The target was a response regulatory domain-containing protein from Cytophagales.

Target sequence: MKILYIEDNNINRLVFETLLSPKAEVACAETGPIGLDLAMKECYEIVVIDLNLNDPEMDGFDVIRTLKDDKYDLRCSSKLYALTSYVGTEWEEKCLEAGFDGFFNKPLDPNKILENHQLND

Starting antibody Fv, with VH and VL each numbered sequentially: VH: QVQLVQSGGEVKKPGASVKVSCKASGYTSTFSPISWVRQAPGQGLEWMGWINEEDGKTKYAQKVQGRVSMTIDTHTSTANMELRSLRSDDTAVYYCAKRLSYLDVTSENPGEYVWGQGTTVTVSS VL: DVVMTQSPLSLPVTLGQPASISCRSSQSASGYYGKSSFSWFQQRPGQSPRRLIYKISNRLSGVPDRFSGSGSGTDFTLKISRVEAEDVGVYYCMQYSGNTLTFGGGTKVEIK

Computed backbone of the complex, before any changes:
């Protein structure tokens, strides 16, 4: 199983990769554009997108909008998750409206990603 | 609607410092950084830097690197830009600006910006 | 650093006639979605700027359809199909690259 993590913070990318690599094939993208390019080239069953990417021109909602654009050719049917420090049902509803399949709160528990995907080992 | 309200104009001497403040008059999400942009008289727009509202991370334009500091006061939701060692060519209108996120708008208009009214800083002897 | 060169610097236009503004970047907007980093801003006299076009060719809400953007690589164009009096102002291209924003020098559109 392949997971793509779009996250601007290098420590967060390292932690995610370290915790998940024994259990899944992990790719990380430092920016939204890099993440979008990776999703074009390979099949990722799971994509986790930090909503705050420290980018004045692209946040996580811009990423999901691009992934959902008819012109964008995903390699497979990916599960798309938002990652945020925000809490509350209004937040989750906005994520679902934007096309996310769900969301996780920071700090991220990598095992929750695998359990939520409902994979049999 | 959301407006960015800036502090009033200032007159400074060369070598002094100036601090310009910028406060949102309503709710905006924190997913997009706040940018500072200046415009000298009769000149174009010049980006100075941005600051991330969530973690305080900054990026400064090379031309002002070393002389500029940007901060966020989370209690007042106020962004501040300080420019030190002022020169006459720092005379400009200083704007704060922020791109609105999906949460901040009711439509599929992801590139909309909100701008402050501008703050005139005059550096003269 | 990225350098954005606009031409012309001044563009007097007769009402109802087309206008065309060019912007050249010293650096490609690079990557598969590099064009998402390129936009056009309008500054009317005495006002703060506003964005007209994002991702090269997408109009923001409330921007008249007489405005269109095009281009690729390092060369971009803003066109106004029929200039109206309210279109007077200075137009700026902008590119985001390398965690920095860069504006062009501006093109002043005037009615002659």
């Amino acid at each position: 199983m392949k997971i793509l993590y779009i996250e601007d913070n290098n420590i967060n990318r390292l932690v995610f990769e370290t915790l998940l690599s024994p259990k899944a094939e992990v790719a990380c993208a430092e920016t939204g554009p890099i993440g979008l390019d990776l999703a074009m080239k390979e099949c990722y069953e799971i994509v986790v997108i930090d909503l705050n990417l420290n980018d004045p021109e692209m946040d996580g909602f811009d990423v999901i909008r691009t992934l959902k654009d008819d012109k964008y050719d995903l390699r497979c049917s990916s599960k798309l998750y938002a990652l945020t420090s925000y809490v509350g049902t209004e937040w989750e509803e906005k994520c679902l409206e934007a096309g996310f399949d769900g969301f996780f709160n920071k700090p991220l528990d990598p095992n929750k990603i695998l359990e939520n995907h409902q994979l049999n080992d | 609607q959301v407006q960015l309200v800036q502090s009033g104009g200032e007159v400074k001497k060369p070598g002094a410092s100036v601090k310009v403040s910028c406060k949102a008059s309503g709710y905006t999400s924190t997913f997009s950084p706040i940018s500072w942009v200046r415009q000298a008289p009769g000149q174009g727009l010049e980006w100075m830097g941005w600051i991330n509202e969530e973690d305080g991370k900054t990026k400064y334009a090379q031309k002002v690197q070393g002389r500029v500091s940007m901060t966020i006061d989370t209690h007042t939701s106020t962004a501040n830009m300080e420019l030190r060692s002022l020169r006459s060519d720092d005379t400009a209108v200083y704007y704060c600006a922020k791109r609105l996120s999906y949460l901040d708008v009711t439509s599929e208009n992801p590139g909309e910006y909100v701008w402050g009214q501008g703050t005139t800083v005059t550096v003269s002897s | 650093d990225v350098v954005m060169t606009q031409s012309p610097l001044s563009l007097p236009v007769t009402l109802g006639q087309p206008a065309s503004i060019s912007c050249r970047s010293s650096q490609s907007a690079s990557g598969y979605y590099g064009k998402s980093s390129f936009s056009w801003f309008q500054q009317r006299p005495g006002q703060s700027p506003r964005r007209l076009i994002y991702k090269i060719s997408n109009r923001l809400s409330g921007v008249p359809d007489r405005f269109s953007g095009s281009g690729s690589g390092t060369d971009f164009t803003l066109k106004i199909s029929r200039v109206e009096a309210e279109d007077v102002g200075v137009y700026y291209c902008m590119q985001y690259s390398g965690n920095t924003l860069t504006f062009g020098g501006g093109t002043k559109v005037e009615i002659k």

All structures and outcomes below were predicted by a model, and none has been tested experimentally.

## Design 1: VH 102 and 112

VH Y102->P/E112->M, both in CDR-H3, ranked about level with the starting design. The tyrosine had rested against target F61 and A98 and hydrogen-bonded to target E97. Proline kept F61 and reached target R65, which also gained a backbone hydrogen bond with VH S107. These gains may have offset the losses. Neither residue at VH 112 made a steady contact, and the starting design remained the current lead.

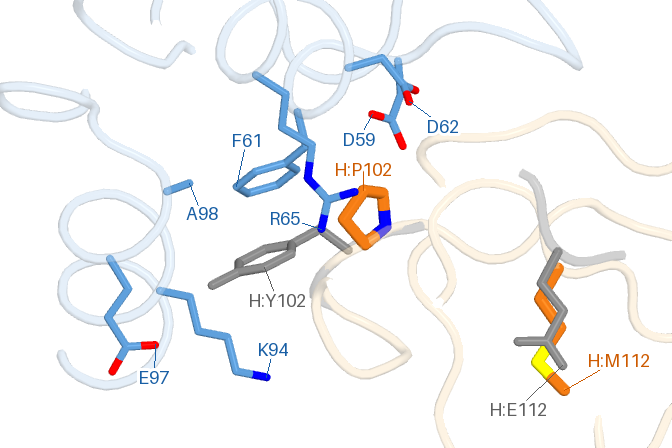
VH Y102->P/E112->M near target F61, R65, E97 and A98, with old side chains gray, new ones orange and target residues blue. Only one of the repeated predictions is pictured each time, with dashes for its possible hydrogen bonds; the text counts only contacts that most of the models share.

## Design 2: VH 99 and VL 33

VH R99->K/VL Y33->F was predicted to improve binding and became the current lead. In CDR-L1, the tyrosine had touched target L36 and Y72. Phenylalanine added target P33, D37, M40 and T66, with a backbone hydrogen bond to D37. Removing the hydroxyl plausibly let the ring settle into this largely nonpolar patch.

In CDR-H3, lysine kept arginine's contact with target E57 and salt bridge to D62, but lost the bridge to D59 and the hydrogen bond to the P56 backbone. Elsewhere, VH K57 paired with target D8, and VH E54 hydrogen-bonded to target S85. The contacts pointed toward the phenylalanine, but neither change was tested alone.

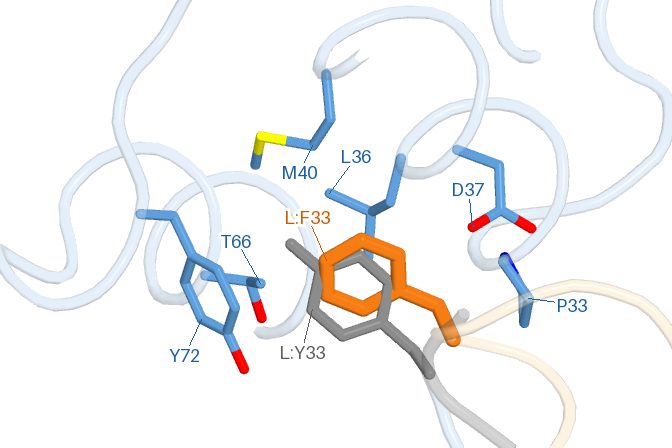
VL Y33->F among target P33, L36, D37, M40, T66 and Y72.

## Design 3: VH 99 and VL 33

VH K99->N/VL F33->H was inferior by the score and was dropped. Neutral asparagine hydrogen-bonded to the target P56 backbone but gave up the salt bridge to D62. Histidine, smaller and more polar than phenylalanine, held only target M40, and neighboring VL Y32 lost its backbone hydrogen bond to target D37. Either the missing charge or the reduced nonpolar contact could have been responsible.

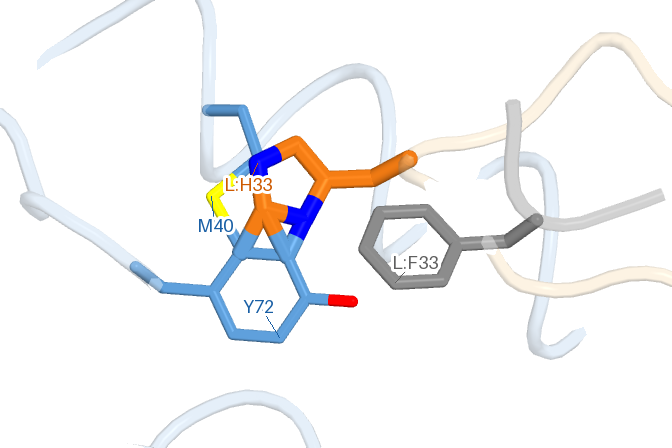
VL F33->H beside target M40 and Y72, with the old binder laid onto the new pose.

## Design 4: VH 30 and 32

With VH T30->P/S32->I in CDR-H1, the antibody was predicted to bind more tightly, and both changes were carried forward in a new lead. Proline traded threonine's hydrogen bond to target Y86 for contact with both Y86 and W91; its ring is well suited to lying against aromatic faces. Serine had only grazed target D59, whereas isoleucine reached P56, M58 and D59.

New hydrogen bonds also joined VH S29 to target D59 and VH Y102 to target D62, the latter through backbone. A fuller nonpolar fit probably helped, although each change's share was unknown.

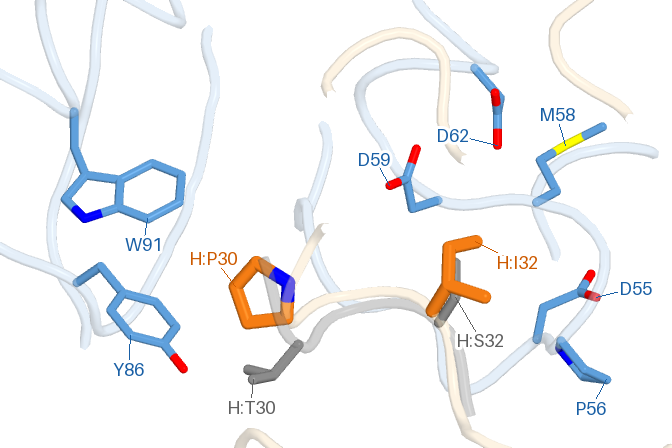
VH T30->P/S32->I near target P56, M58, D59, Y86 and W91.

## Design 5: VH 102 and 103

VH Y102->P/L103->A left predicted binding essentially unchanged, so the current lead stood. Proline kept target F61 and R65 and lay against D62, but lost A98 and the backbone hydrogen bond to D62. Leucine had spanned target F61, W91 and K94; alanine touched F61 and made a backbone hydrogen bond to K94. That bond, and a new contact between VH P110 and target R65, may have compensated for the smaller side chains.

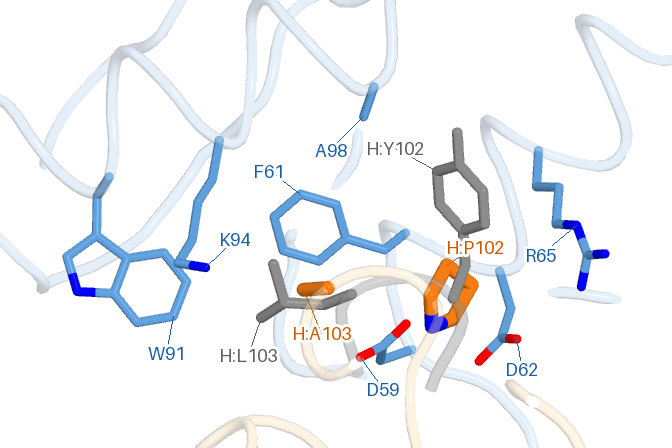
VH Y102->P/L103->A near target F61, D62, R65, W91 and K94.

## Design 6: VH 27 and 103

VH Y27->D/L103->V scored much like the current lead and was not adopted. The CDR-H1 tyrosine had only brushed target W91 and K94, so little was lost when aspartate made no steady contact. Valine retained target F61 and K94 but not W91, and VH Y102 lost target A98. Leucine's full reach appeared dispensable.

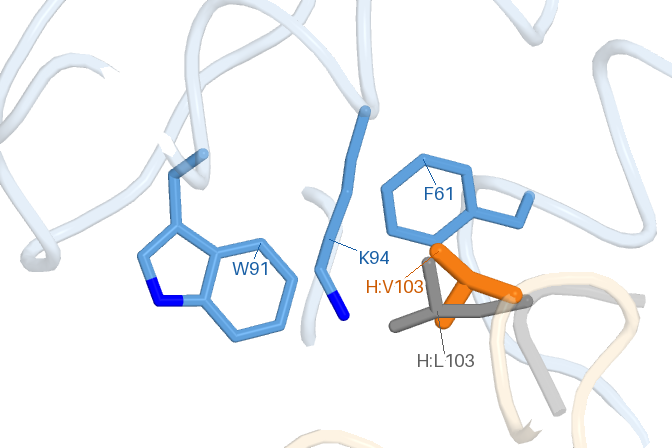
VH L103->V beside target F61, W91 and K94.

## Design 7: VH 108 and VL 99

By the model, VH E108->Q/VL N99->R was about as likely to bind as the current lead, which was retained. Glutamine lost glutamate's marginal contact with target R65. In CDR-L3, asparagine had scarcely reached target N54, while arginine formed a salt bridge with E30 and hydrogen bonds to the E30 and N54 backbones. VL Y96 gained a hydrogen bond to target D55, but VH I32 lost target P56. The new polar contacts may only have repaid the cost of shedding water.

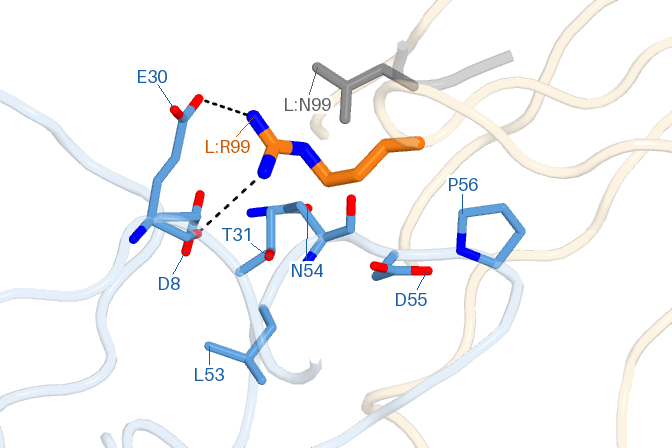
VL N99->R near target E30, N54 and D55.

## Design 8: VH 102 and 108

The ranking hardly moved with VH Y102->P/E108->S, and neither change was kept. Proline again lay against target F61, D62 and R65, giving up A98 and the backbone hydrogen bond, while VH P110 gained target R65. Serine, like glutamate, only skimmed that arginine, suggesting that the negative charge at VH 108 had contributed little.

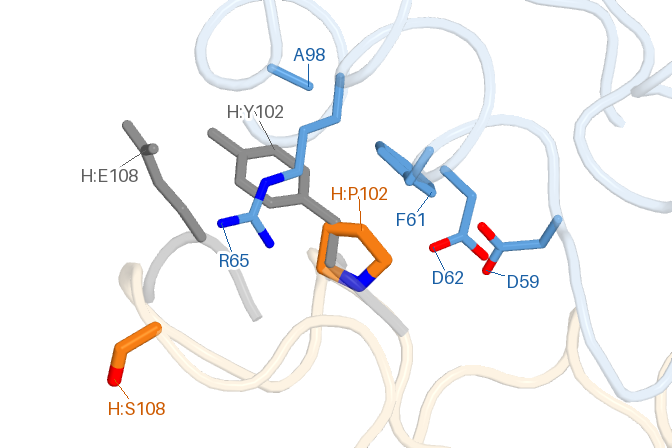
VH Y102->P/E108->S near target F61, D62, R65 and A98.

## Design 9: VH 30 and 35

VH P30->I/S35->W, both in CDR-H1, was predicted to impair binding and was set aside. Isoleucine kept target Y86 but lost W91, and VH E54 lost its hydrogen bond to target S85. Tryptophan made no more contact with target P56 than serine's faint touch. Losing proline's fit or rigidity could have mattered, as could crowding by the bulky tryptophan.

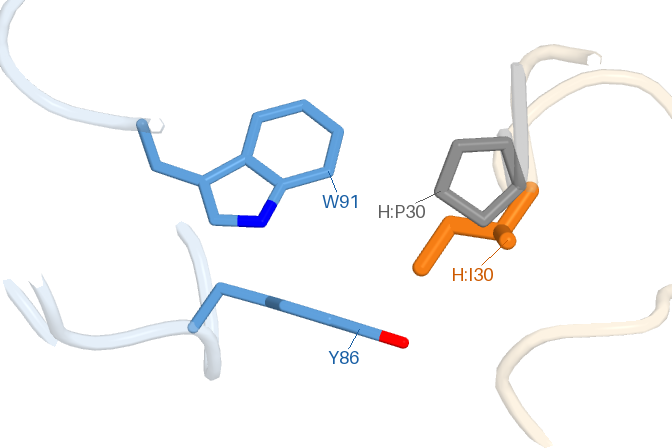
VH P30->I beside target Y86 and W91.

## Design 10: VL 30 and 96

VL S30->D/Y96->K was neither superior nor inferior by the score, leaving the current lead in place. Both serine and aspartate stayed at the fringe of target D37. In CDR-L3, lysine preserved tyrosine's contacts with target D55, P56 and E57 and added a salt bridge to D55, while VH I32 lost target P56. Lysine's long aliphatic stem could apparently stand in for the ring.

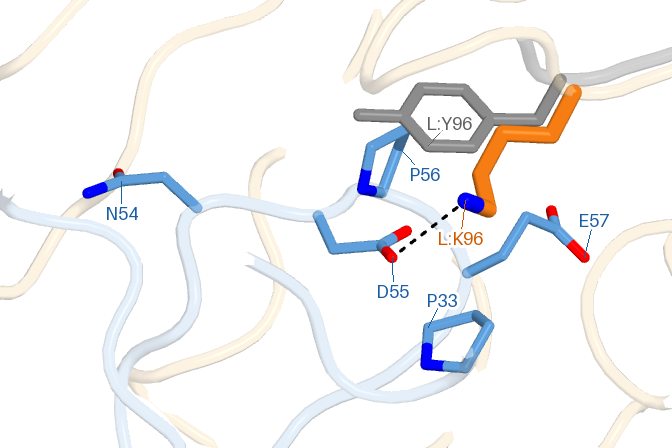
VL Y96->K against target D55, P56 and E57.

## Design 11: VH 27 and 55

VH Y27->W/D55->Y made no clear difference to predicted binding and was not carried forward. The larger tryptophan turned a glancing contact with target W91 and K94 into a firm one, and VH E53 gained a hydrogen bond to target Y86. In CDR-H2, however, tyrosine gave up aspartate's hydrogen bond to target N54 and merely brushed S85 and K106. The effects may have cancelled.

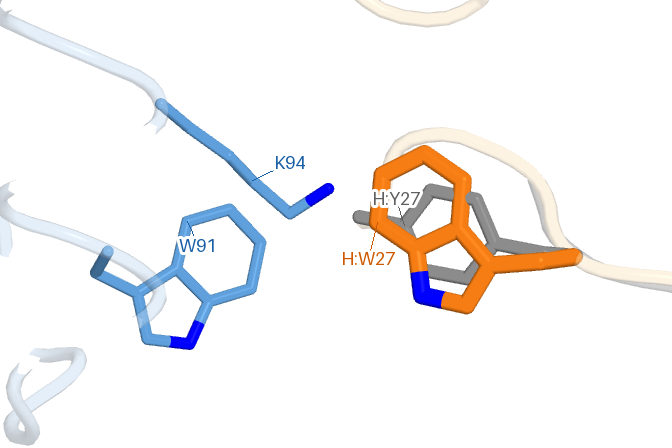
VH Y27->W beside target W91 and K94.

## Design 12: VH 52 and 103

VH N52->D/L103->I ranked alongside the current lead without replacing it. Aspartate, similar in shape to the CDR-H2 asparagine, preserved the hydrogen bonds to target N52 and N54. Isoleucine lost target W91 and K94 but held F61, the contact shared by every residue tried at VH 103.

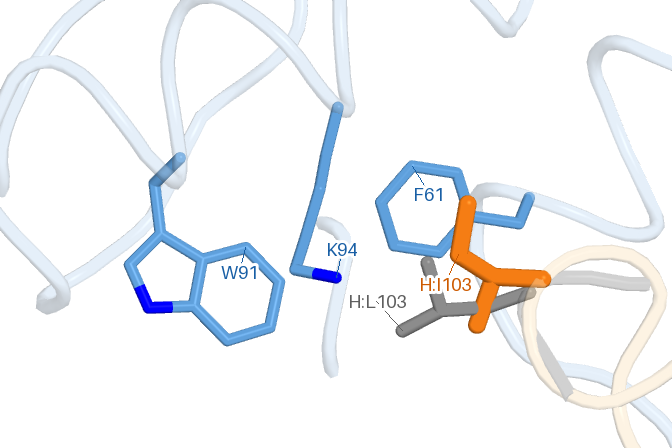
VH L103->I near target F61, W91 and K94.

## Design 13: VH 102 and 110

Predicted binding held steady with VH Y102->P/P110->L, as did the current lead. The new proline again exchanged target A98 and the backbone hydrogen bond for a position against F61, D62 and R65. At VH 110, proline had grazed target D62, whereas leucine leaned on R65. VH S29 lost its hydrogen bond to target D59, perhaps offsetting any gain.

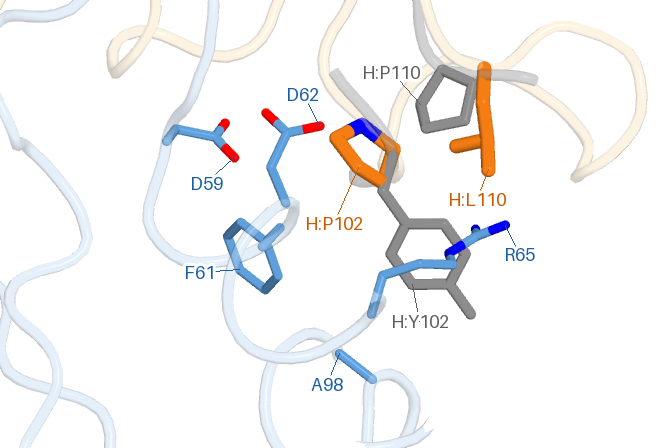
VH Y102->P/P110->L near target F61, D62 and R65.

## Design 14: VH 108 and VL 32

VH E108->S/VL Y32->L scored about the same as the current lead and was not kept. Serine lacked even glutamate's slight contact with target R65. In CDR-L1, leucine still met target Y72, but both VL 32 and VL F33 lost their backbone hydrogen bonds to target D37, and VL F33 lost target P33. The contacts did not explain why these losses were tolerated.

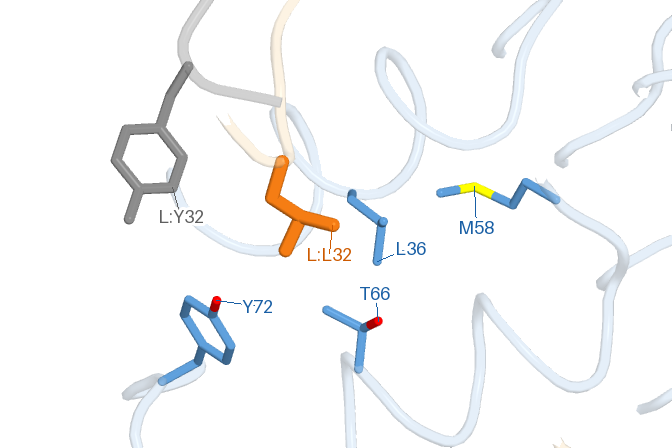
VL Y32->L near target L36, M58, T66 and Y72, with the old binder laid onto the new pose.

## Design 15: VH 102 and VL 32

VH Y102->P/VL Y32->L also tied roughly with the current lead, which stayed. Proline took its familiar place against target F61, D62 and R65, and VH P110 gained target R65. Leucine lost the backbone hydrogen bond to target D37 and nearly all contact with Y72. Neither tyrosine seemed essential.

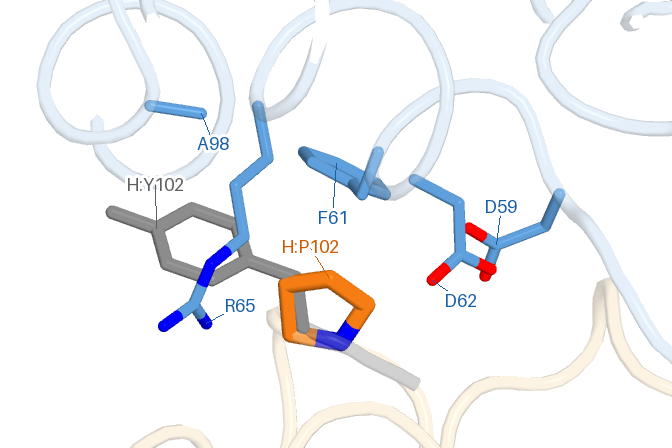
VH Y102->P near target F61, D62, R65 and A98.

## The final design and the target's preferences

Design 4 was the best overall. Carrying VH T30->P/S32->I/R99->K and VL Y33->F, it ranked far better than the start and had a confidently predicted interface.

Final sequence: VH: QVQLVQSGGEVKKPGASVKVSCKASGYTSPFIPISWVRQAPGQGLEWMGWINEEDGKTKYAQKVQGRVSMTIDTHTSTANMELRSLRSDDTAVYYCAKKLSYLDVTSENPGEYVWGQGTTVTVSS VL: DVVMTQSPLSLPVTLGQPASISCRSSQSASGYFGKSSFSWFQQRPGQSPRRLIYKISNRLSGVPDRFSGSGSGTDFTLKISRVEAEDVGVYYCMQYSGNTLTFGGGTKVEIK

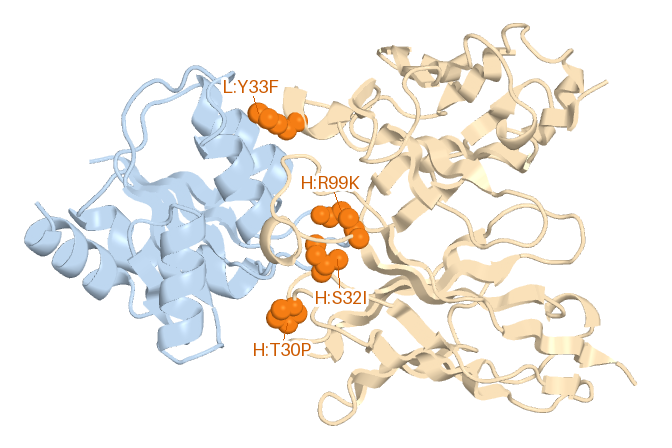
The final complex, with the target pale blue, the binder pale orange and side chains differing from the start as orange spheres.

The predictions favored nonpolar side chains at three sites: proline at VH 30 against target Y86 and W91, isoleucine at VH 32 against target P56 and M58, and phenylalanine at VL 33 in the patch around target L36, M40 and Y72. They also favored a positive residue at VH 99, facing acidic target E57 and D62. Each preference rested on paired changes.

Unchanged residues supplied much of the remaining modelled interface. Aromatic VH F31 lay among target L51, F61, Y86 and W91, and VH W50 covered target N54 and P56. Polar CDR-H2 residues hydrogen-bonded to target N52 and N54, while VL R51 paired with target E57. VH 27, 102, 103 and 108 and VL 32 and 96 tolerated substitution, and an extra salt bridge did not guarantee a better rank.

The predictions argued against combining a neutral VH 99 with a polar ring at VL 33, and against replacing VH P30 while adding bulk at VH 35.